Editing an antibody Fv against a Streptococcus bacteriocin immunity protein

Target, bacteriocin immunity protein from Streptococcus: MEKKRQRLYDVIRQAYDYPENRENVALSQLLLAASNRLIKHSNPLLVAYQLNQDVDNYLLDNDILLPKSLCRFKQSLEKYILEEASSV

Starting Fv, numbered sequentially along each chain: VH: EVQLVQSGAEVKKPGESLKISCKGSGYDFKFYFIGWVRQMPGKGLEWMGDISPGYGFITYSEKFKVQVTISADKSISTAYLQWSSLKASDTAMYYCAREADEGDDDPEGVMAYWGQGTLVTVSS VL: DIVMTQTPLSLSVTPGQPASISCRSSQSLDDNDGTISFHWYLQKPGQSPQLLIYKVSNRASGVPDRFSGSGSGTDFTLKISRVEAEDVGVYYCSQDDGDFTTFGQGTKVEIK

Predicted structure:
Amino acid sequence: MEKKRQRLYDVIRQAYDYPENRENVALSQLLLAASNRLIKHSNPLLVAYQLNQDVDNYLLDNDILLPKSLCRFKQSLEKYILEEASSV
Amino acid sequence: EVQLVQSGAEVKKPGESLKISCKGSGYDFKFYFIGWVRQMPGKGLEWMGDISPGYGFITYSEKFKVQVTISADKSISTAYLQWSSLKASDTAMYYCAREADEGDDDPEGVMAYWGQGTLVTVSS
Amino acid sequence: DIVMTQTPLSLSVTPGQPASISCRSSQSLDDNDGTISFHWYLQKPGQSPQLLIYKVSNRASGVPDRFSGSGSGTDFTLKISRVEAEDVGVYYCSQDDGDFTTFGQGTKVEIK
């Protein structure tokens, strides 16, 4: 659990480090909310599922084309979900 | 083991179309960008663009933006590079490459795995 | 586009001697978080390129410790402490700015 939590935190931190994501109020709030849930010891896999869906809904709700930095983040997040769901 | 296997050498005439392929194996194809790199005879490496097969996100170098089409079919783990009308100046070796595995600080844009190359010769 | 300029373009080295390759970017590659997406590749004769060093100074798997990278801002250096016959080939620097990758022109390393 400790390693799974740290790995997800690193994925979120890497996304937040991109200026395009950090400077977008809606996206930065999604990232910070997910980080806060990790600090409060929520199940990391559930945090990841919810974050992935929240980003998808943000893009759909705003009719926004996926920027490359967010594409890289979603690849990392979906890979995390797949690998950690397989390691039970 | 990650492998990228490219389609075979091509000999074409100017004006002909061409689609070359890069098949990935040993990993989950949809989660990694595949880039295309040109090397003209006796010249250096030129990045042409890349694709996320899972999202269909494509980036082109400004130089190649209108000259080629990059695509992928994730159902068969294959990326493509395509010309609608070849020129003699398209004579080159073409490589595909996959990004490095993600880790704590794995950098994006690091091409860790390379195909064997596809030689394209365009002559009258 | 960010332009990457390598010097020298060609280098002849006596076996066992050091070699140094310089790469300059047209603008700073420093990120706000200190991460620098700057890399070195080696293309041996008749082979595909291979990753040599990533993020300025990290050796890729299987790369001997005689290879080292350093630099920041616009100036980057690859050093080979003792050149061996297997080090012959063309060395390329590259950068990735999150959207686009660009390569330097290459430095051909030969044995005298």

All structures and binding changes here are computed predictions, not measurements.

1. Q: What do VH Phe33Trp and Glu108Trp do together? A: The mutant is predicted to bind worse than the starting design, which remains the template. Phe33, in CDR-H1, lies against target Lys68, Cys71, Arg72 and Gln75, while Glu108, in CDR-H3, hydrogen-bonds to target Tyr18. The mutant has no reliable pose; either tryptophan may be too bulky.

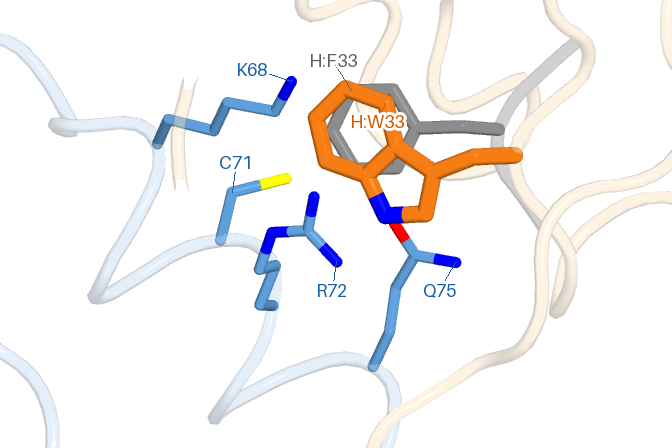
VH Phe33Trp beside target Lys68, Cys71, Arg72 and Gln75, with the old side chain gray, the new one orange and target residues blue. In every panel, a dashed line is a polar contact in that particular model; the discussion ignores those that don't recur across predictions.

2. Q: How does VH Tyr55His, in CDR-H2, fare? A: It is predicted to be neutral and is not kept. Tyrosine rests on target Leu66, Cys71, Lys74 and Gln75 and hydrogen-bonds to Glu78. Histidine preserves all but the Gln75 contact, suggesting that another polar aromatic ring can serve.

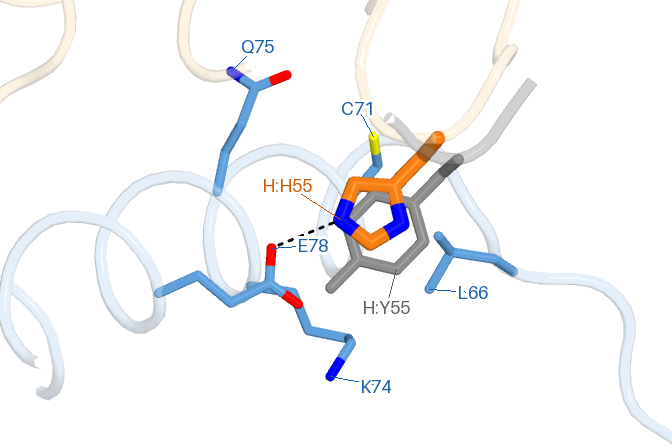
VH Tyr55His beside target Leu66, Cys71, Lys74 and Glu78.

3. Q: What about VH Tyr55Ser? A: The modelled interface deteriorates sharply, so the template stands. The mutant cannot be placed with confidence. Serine retains a hydroxyl but is probably too short to cover target Leu66 and Cys71 or reach Glu78.

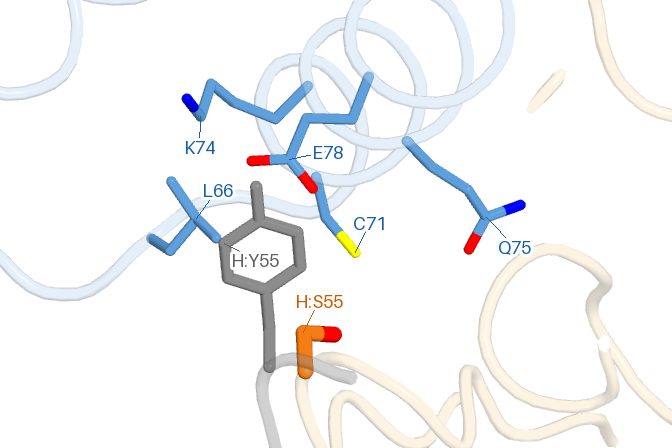
VH Tyr55Ser near target Leu66, Cys71 and Glu78.

4. Q: What happens with VH Tyr55Thr plus VL Gly98Leu? A: The pair is predicted to be strongly deleterious and is dropped. No dependable pose emerges. Threonine lacks the ring, and leucine might crowd CDR-L3 where glycine grazes target Lys68 and Arg72; their effects cannot be separated.

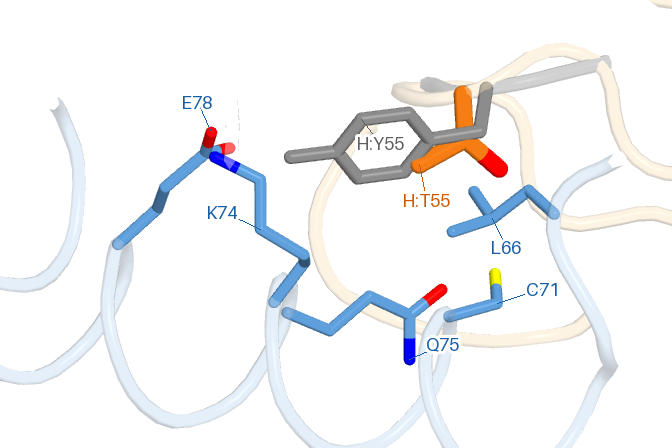
VH Tyr55Thr near target Cys71, Lys74 and Gln75.

5. Q: How do VH Phe33Tyr and Tyr55Asp combine? A: The mutant is predicted to bind far worse and is discarded. Its placement is uncertain, but both edits alter rings that meet target Cys71 and Gln75 in the template, so either could disturb that packing.

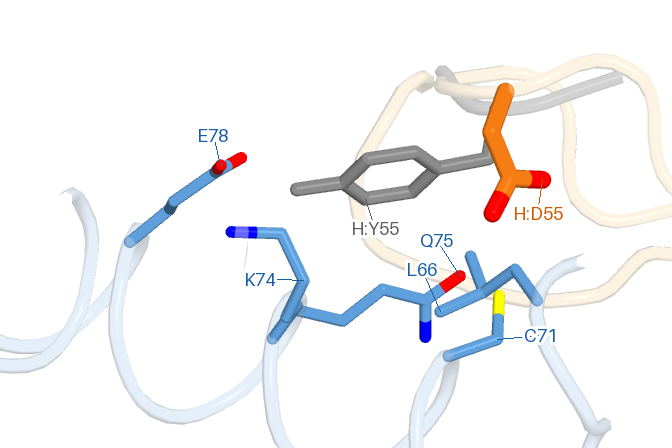
VH Tyr55Asp, overlaid on the template's pose, near target Cys71, Gln75 and Glu78.

6. Q: And VH Tyr55Glu with Glu108Trp? A: They are predicted to destabilize the complex greatly, and neither is kept. No trustworthy pose is found. Glu55 would bring negative charge near target Glu78, while Trp108 might disrupt the hydrogen bond to target Tyr18.

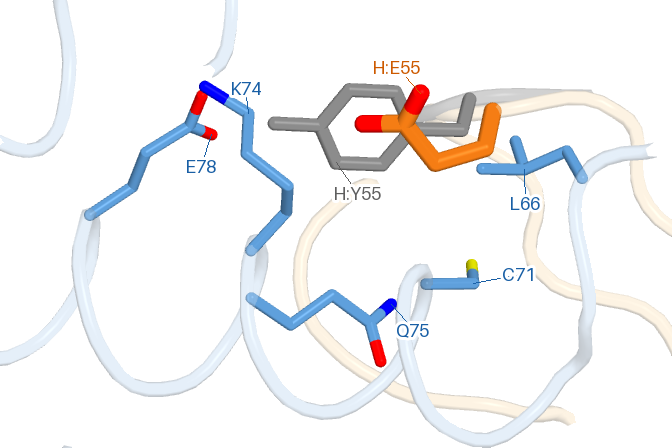
VH Tyr55Glu near target Leu66, Lys74 and Glu78.

7. Q: What does VH Glu102Gln do in CDR-H3? A: Predicted binding is about the same, so the template stays. Glutamate hydrogen-bonds to target Ser76 and forms a salt bridge with Lys79; glutamine makes no lasting contact. Those bonds may be worth little, or be offset by a new one from the VL Gly98 backbone to target Arg72.

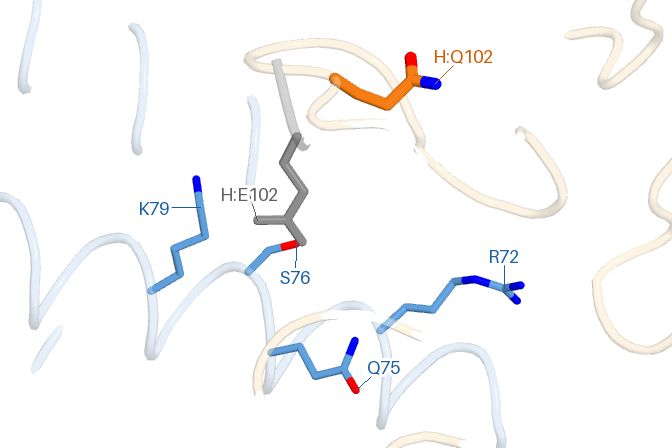
VH Glu102Gln near target Arg72, Ser76 and Lys79.

8. Q: What does VH Tyr55Asp do alone? A: It is predicted to be highly deleterious and is rejected. The mutant has no reliable pose even with VH Phe33 intact. Since serine also fares badly while histidine is tolerated, the missing ring is a likelier explanation than charge alone.

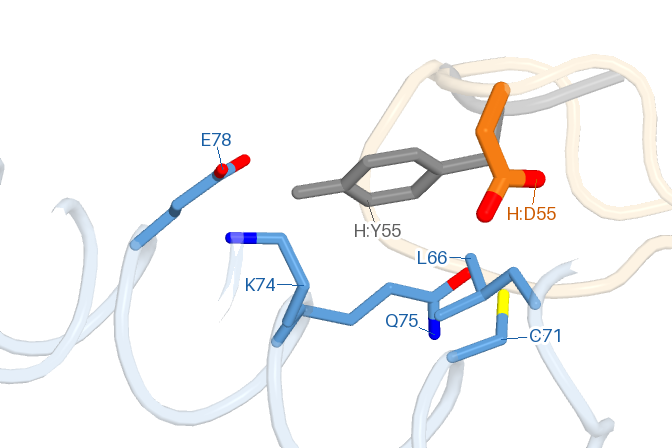
VH Tyr55Asp, overlaid on the template's pose, near target Leu66, Cys71 and Glu78.

9. Q: What follows from VH Phe57Tyr and Gly103Thr? A: The modelled interface improves, and this mutant becomes the template. In CDR-H2, Tyr57 keeps contact with target Pro67 and Lys68 but loses Leu66 and Cys71 in this model. In CDR-H3, Thr103 meets target Ser76, whereas glycine only brushes Gln14. VL Asp33 also gains a salt bridge to target Arg13. Neither edit can be credited alone.

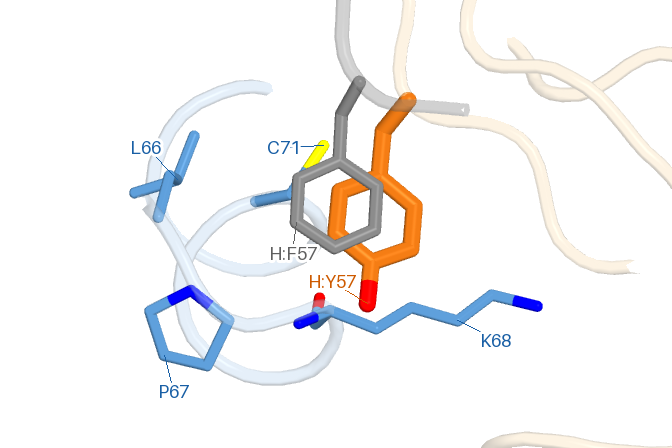
VH Phe57Tyr beside target Leu66, Pro67, Lys68 and Cys71.

10. Q: How does VL Asp99Tyr, in CDR-L3, fare? A: It is predicted to be beneficial and is carried forward. Aspartate sits near the likewise negative target Glu20. Tyrosine hydrogen-bonds to Glu20, packs against it and target Tyr18, and preserves a backbone bond to target Lys68. A repulsion probably gives way to useful contacts.

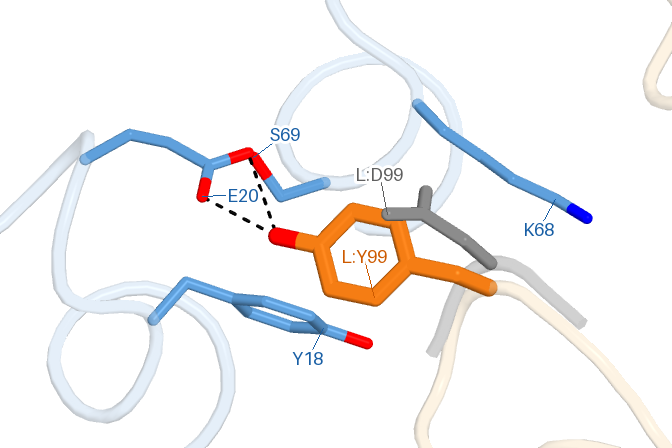
VL Asp99Tyr beside target Tyr18, Glu20 and Lys68.

11. Q: What about VH Tyr57Gln with Thr103Ile? A: The pair is predicted to be neutral and is not adopted. Ile103 reaches beyond target Ser76 to Arg7, Val11, Lys79 and Tyr80. Gln57 touches target Lys68 and Cys71 but loses Pro67, and VH Tyr32 and Thr59 each lose a hydrogen bond. Gains and losses may cancel.

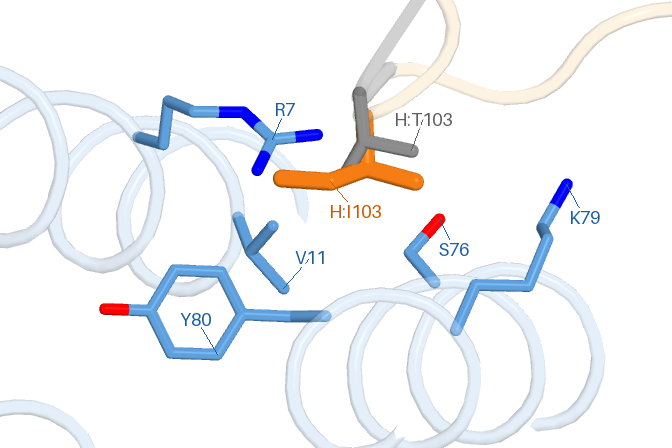
VH Thr103Ile among target Arg7, Val11, Ser76, Lys79 and Tyr80.

12. Q: What is the effect of VH Glu102Pro? A: It is predicted to stabilize the complex and joins the template. By now the glutamate touches only target Gln14, whereas proline nestles against Asp10, Val11, Gln14 and Ser76. VH Asp50 also gains a salt bridge to target Arg72. The compact ring probably fits this helical surface and may stiffen the loop.

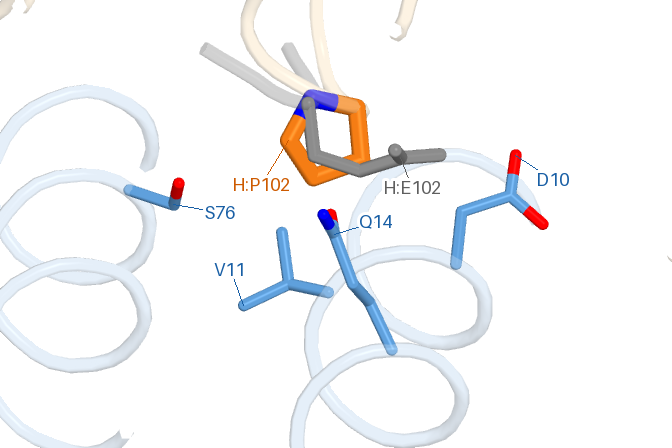
VH Glu102Pro beside target Asp10, Val11, Gln14 and Ser76.

13. Q: And VH Pro107Ile, further along CDR-H3? A: The mutant is predicted to bind about equally well, leaving the template unchanged. Proline has no persistent contact and isoleucine merely skims target Gln14, so this side chain seems peripheral.

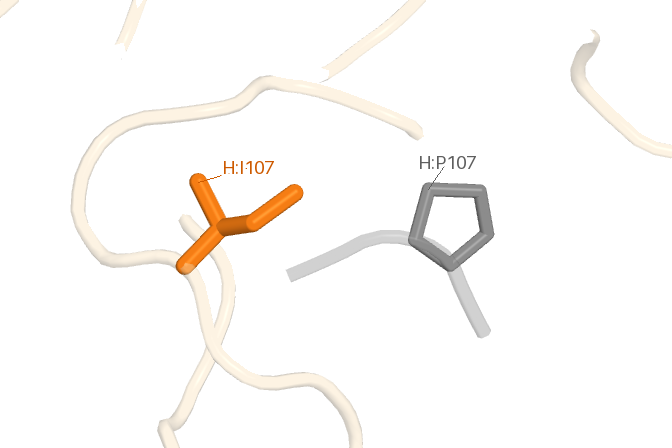
VH Pro107Ile, with the template overlaid on the mutant's pose and no target residue close enough to draw.

14. Q: What do VL Thr35Leu and Phe38Leu do in CDR-L1? A: The mutant is predicted to bind better, and both edits are kept. Neither old residue steadily touches the target, nor does Leu38, but Leu35 rests against target Tyr18. VL Asp31 no longer sits near the like-charged target Asp17, although VL Asp33 loses its salt bridge. Added packing and reduced repulsion may explain the gain; neither edit is tested alone.

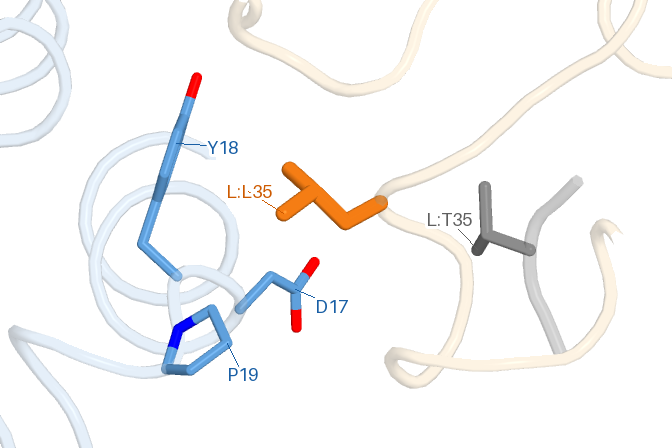
VL Thr35Leu near target Asp17, Tyr18 and Pro19, with the template overlaid on the mutant's pose.

15. Q: What if VH Asp106Gly accompanies Pro107Ile? A: The modelled interface improves, and both enter the template. Neither old residue holds a contact; Gly106 just grazes target Asp10 and Gln14, and Ile107 has no steady partner. Nearby VH Glu108, however, gains contacts with target Gln14, Tyr18 and Arg72. Pro107Ile alone is neutral on an earlier template, so glycine, alone or with isoleucine, may let the loop resettle.

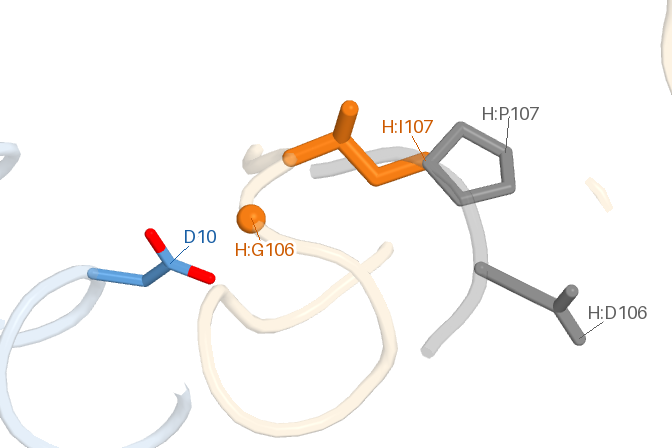
VH Asp106Gly and Pro107Ile near target Asp10, with the template overlaid on the mutant's pose.

16. Q: How do VH Phe33Gln and Thr103Trp fare? A: They are predicted to destabilize the complex severely and are dropped. Gln33 hydrogen-bonds to target Lys68 and Arg72 but gives up packing on Lys68, Cys71 and Gln75. Trp103 adds packing on target Arg7, Leu8 and Val11 while losing threonine's hydrogen bond to Lys79. VH Tyr55 also loses contact with target Cys71. Reduced aromatic packing is a plausible cause, though tryptophan's bulk may contribute.

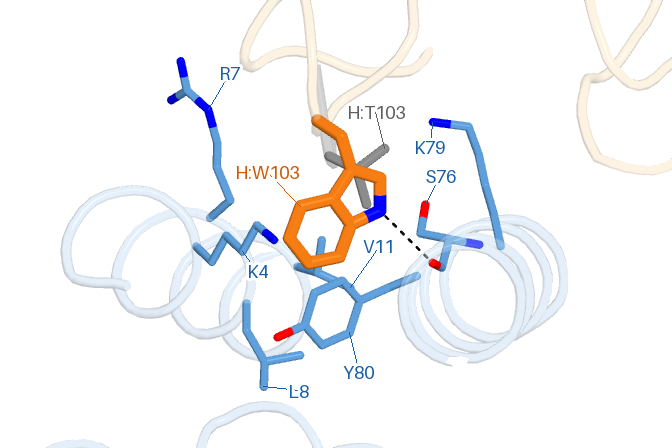
VH Thr103Trp among target Arg7, Leu8, Val11 and Tyr80.

Q: Which design is best overall? A: Mutant 15, which is predicted to bind far better than the start and has a confidently modelled interface. It carries VH Phe57Tyr, Glu102Pro, Gly103Thr, Asp106Gly and Pro107Ile, with VL Thr35Leu, Phe38Leu and Asp99Tyr.

Its sequence: VH: EVQLVQSGAEVKKPGESLKISCKGSGYDFKFYFIGWVRQMPGKGLEWMGDISPGYGYITYSEKFKVQVTISADKSISTAYLQWSSLKASDTAMYYCAREADPTDDGIEGVMAYWGQGTLVTVSS VL: DIVMTQTPLSLSVTPGQPASISCRSSQSLDDNDGLISLHWYLQKPGQSPQLLIYKVSNRASGVPDRFSGSGSGTDFTLKISRVEAEDVGVYYCSQDDGYFTTFGQGTKVEIK

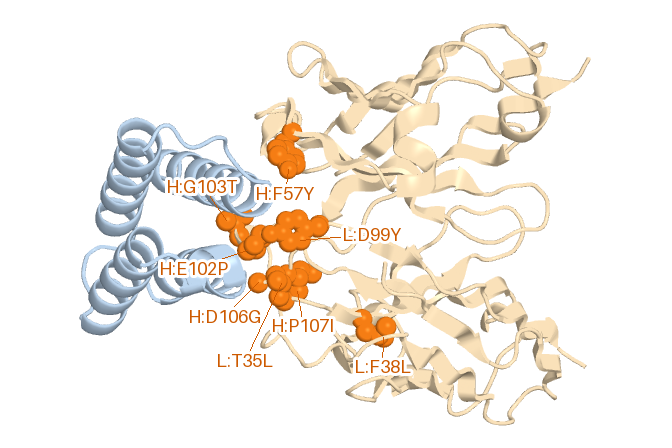
The whole final complex, with the target pale blue, the binder pale orange and side chains that differ from the start as orange spheres.

Q: What does this target want from a binder? A: The predictions favor aromatic rings around target Cys71 and Gln75: tyrosine or histidine at VH 55, and probably phenylalanine at VH 33, which is only edited in pairs. Beside them, VH Phe31 and Tyr57 add packing, while the unedited VH Asp50 and Glu99 answer the positive charge of target Lys68 and Arg72.

They also favor proline at VH 102 and tyrosine at VL 99, facing target Tyr18 and Glu20. VH Thr103, VH Gly106 and VL Leu35 are supported only as members of pairs. They argue against small or acidic residues at VH 55, an acid beside target Glu20 and, less certainly, replacing VH Phe33 or putting tryptophan at VH 108.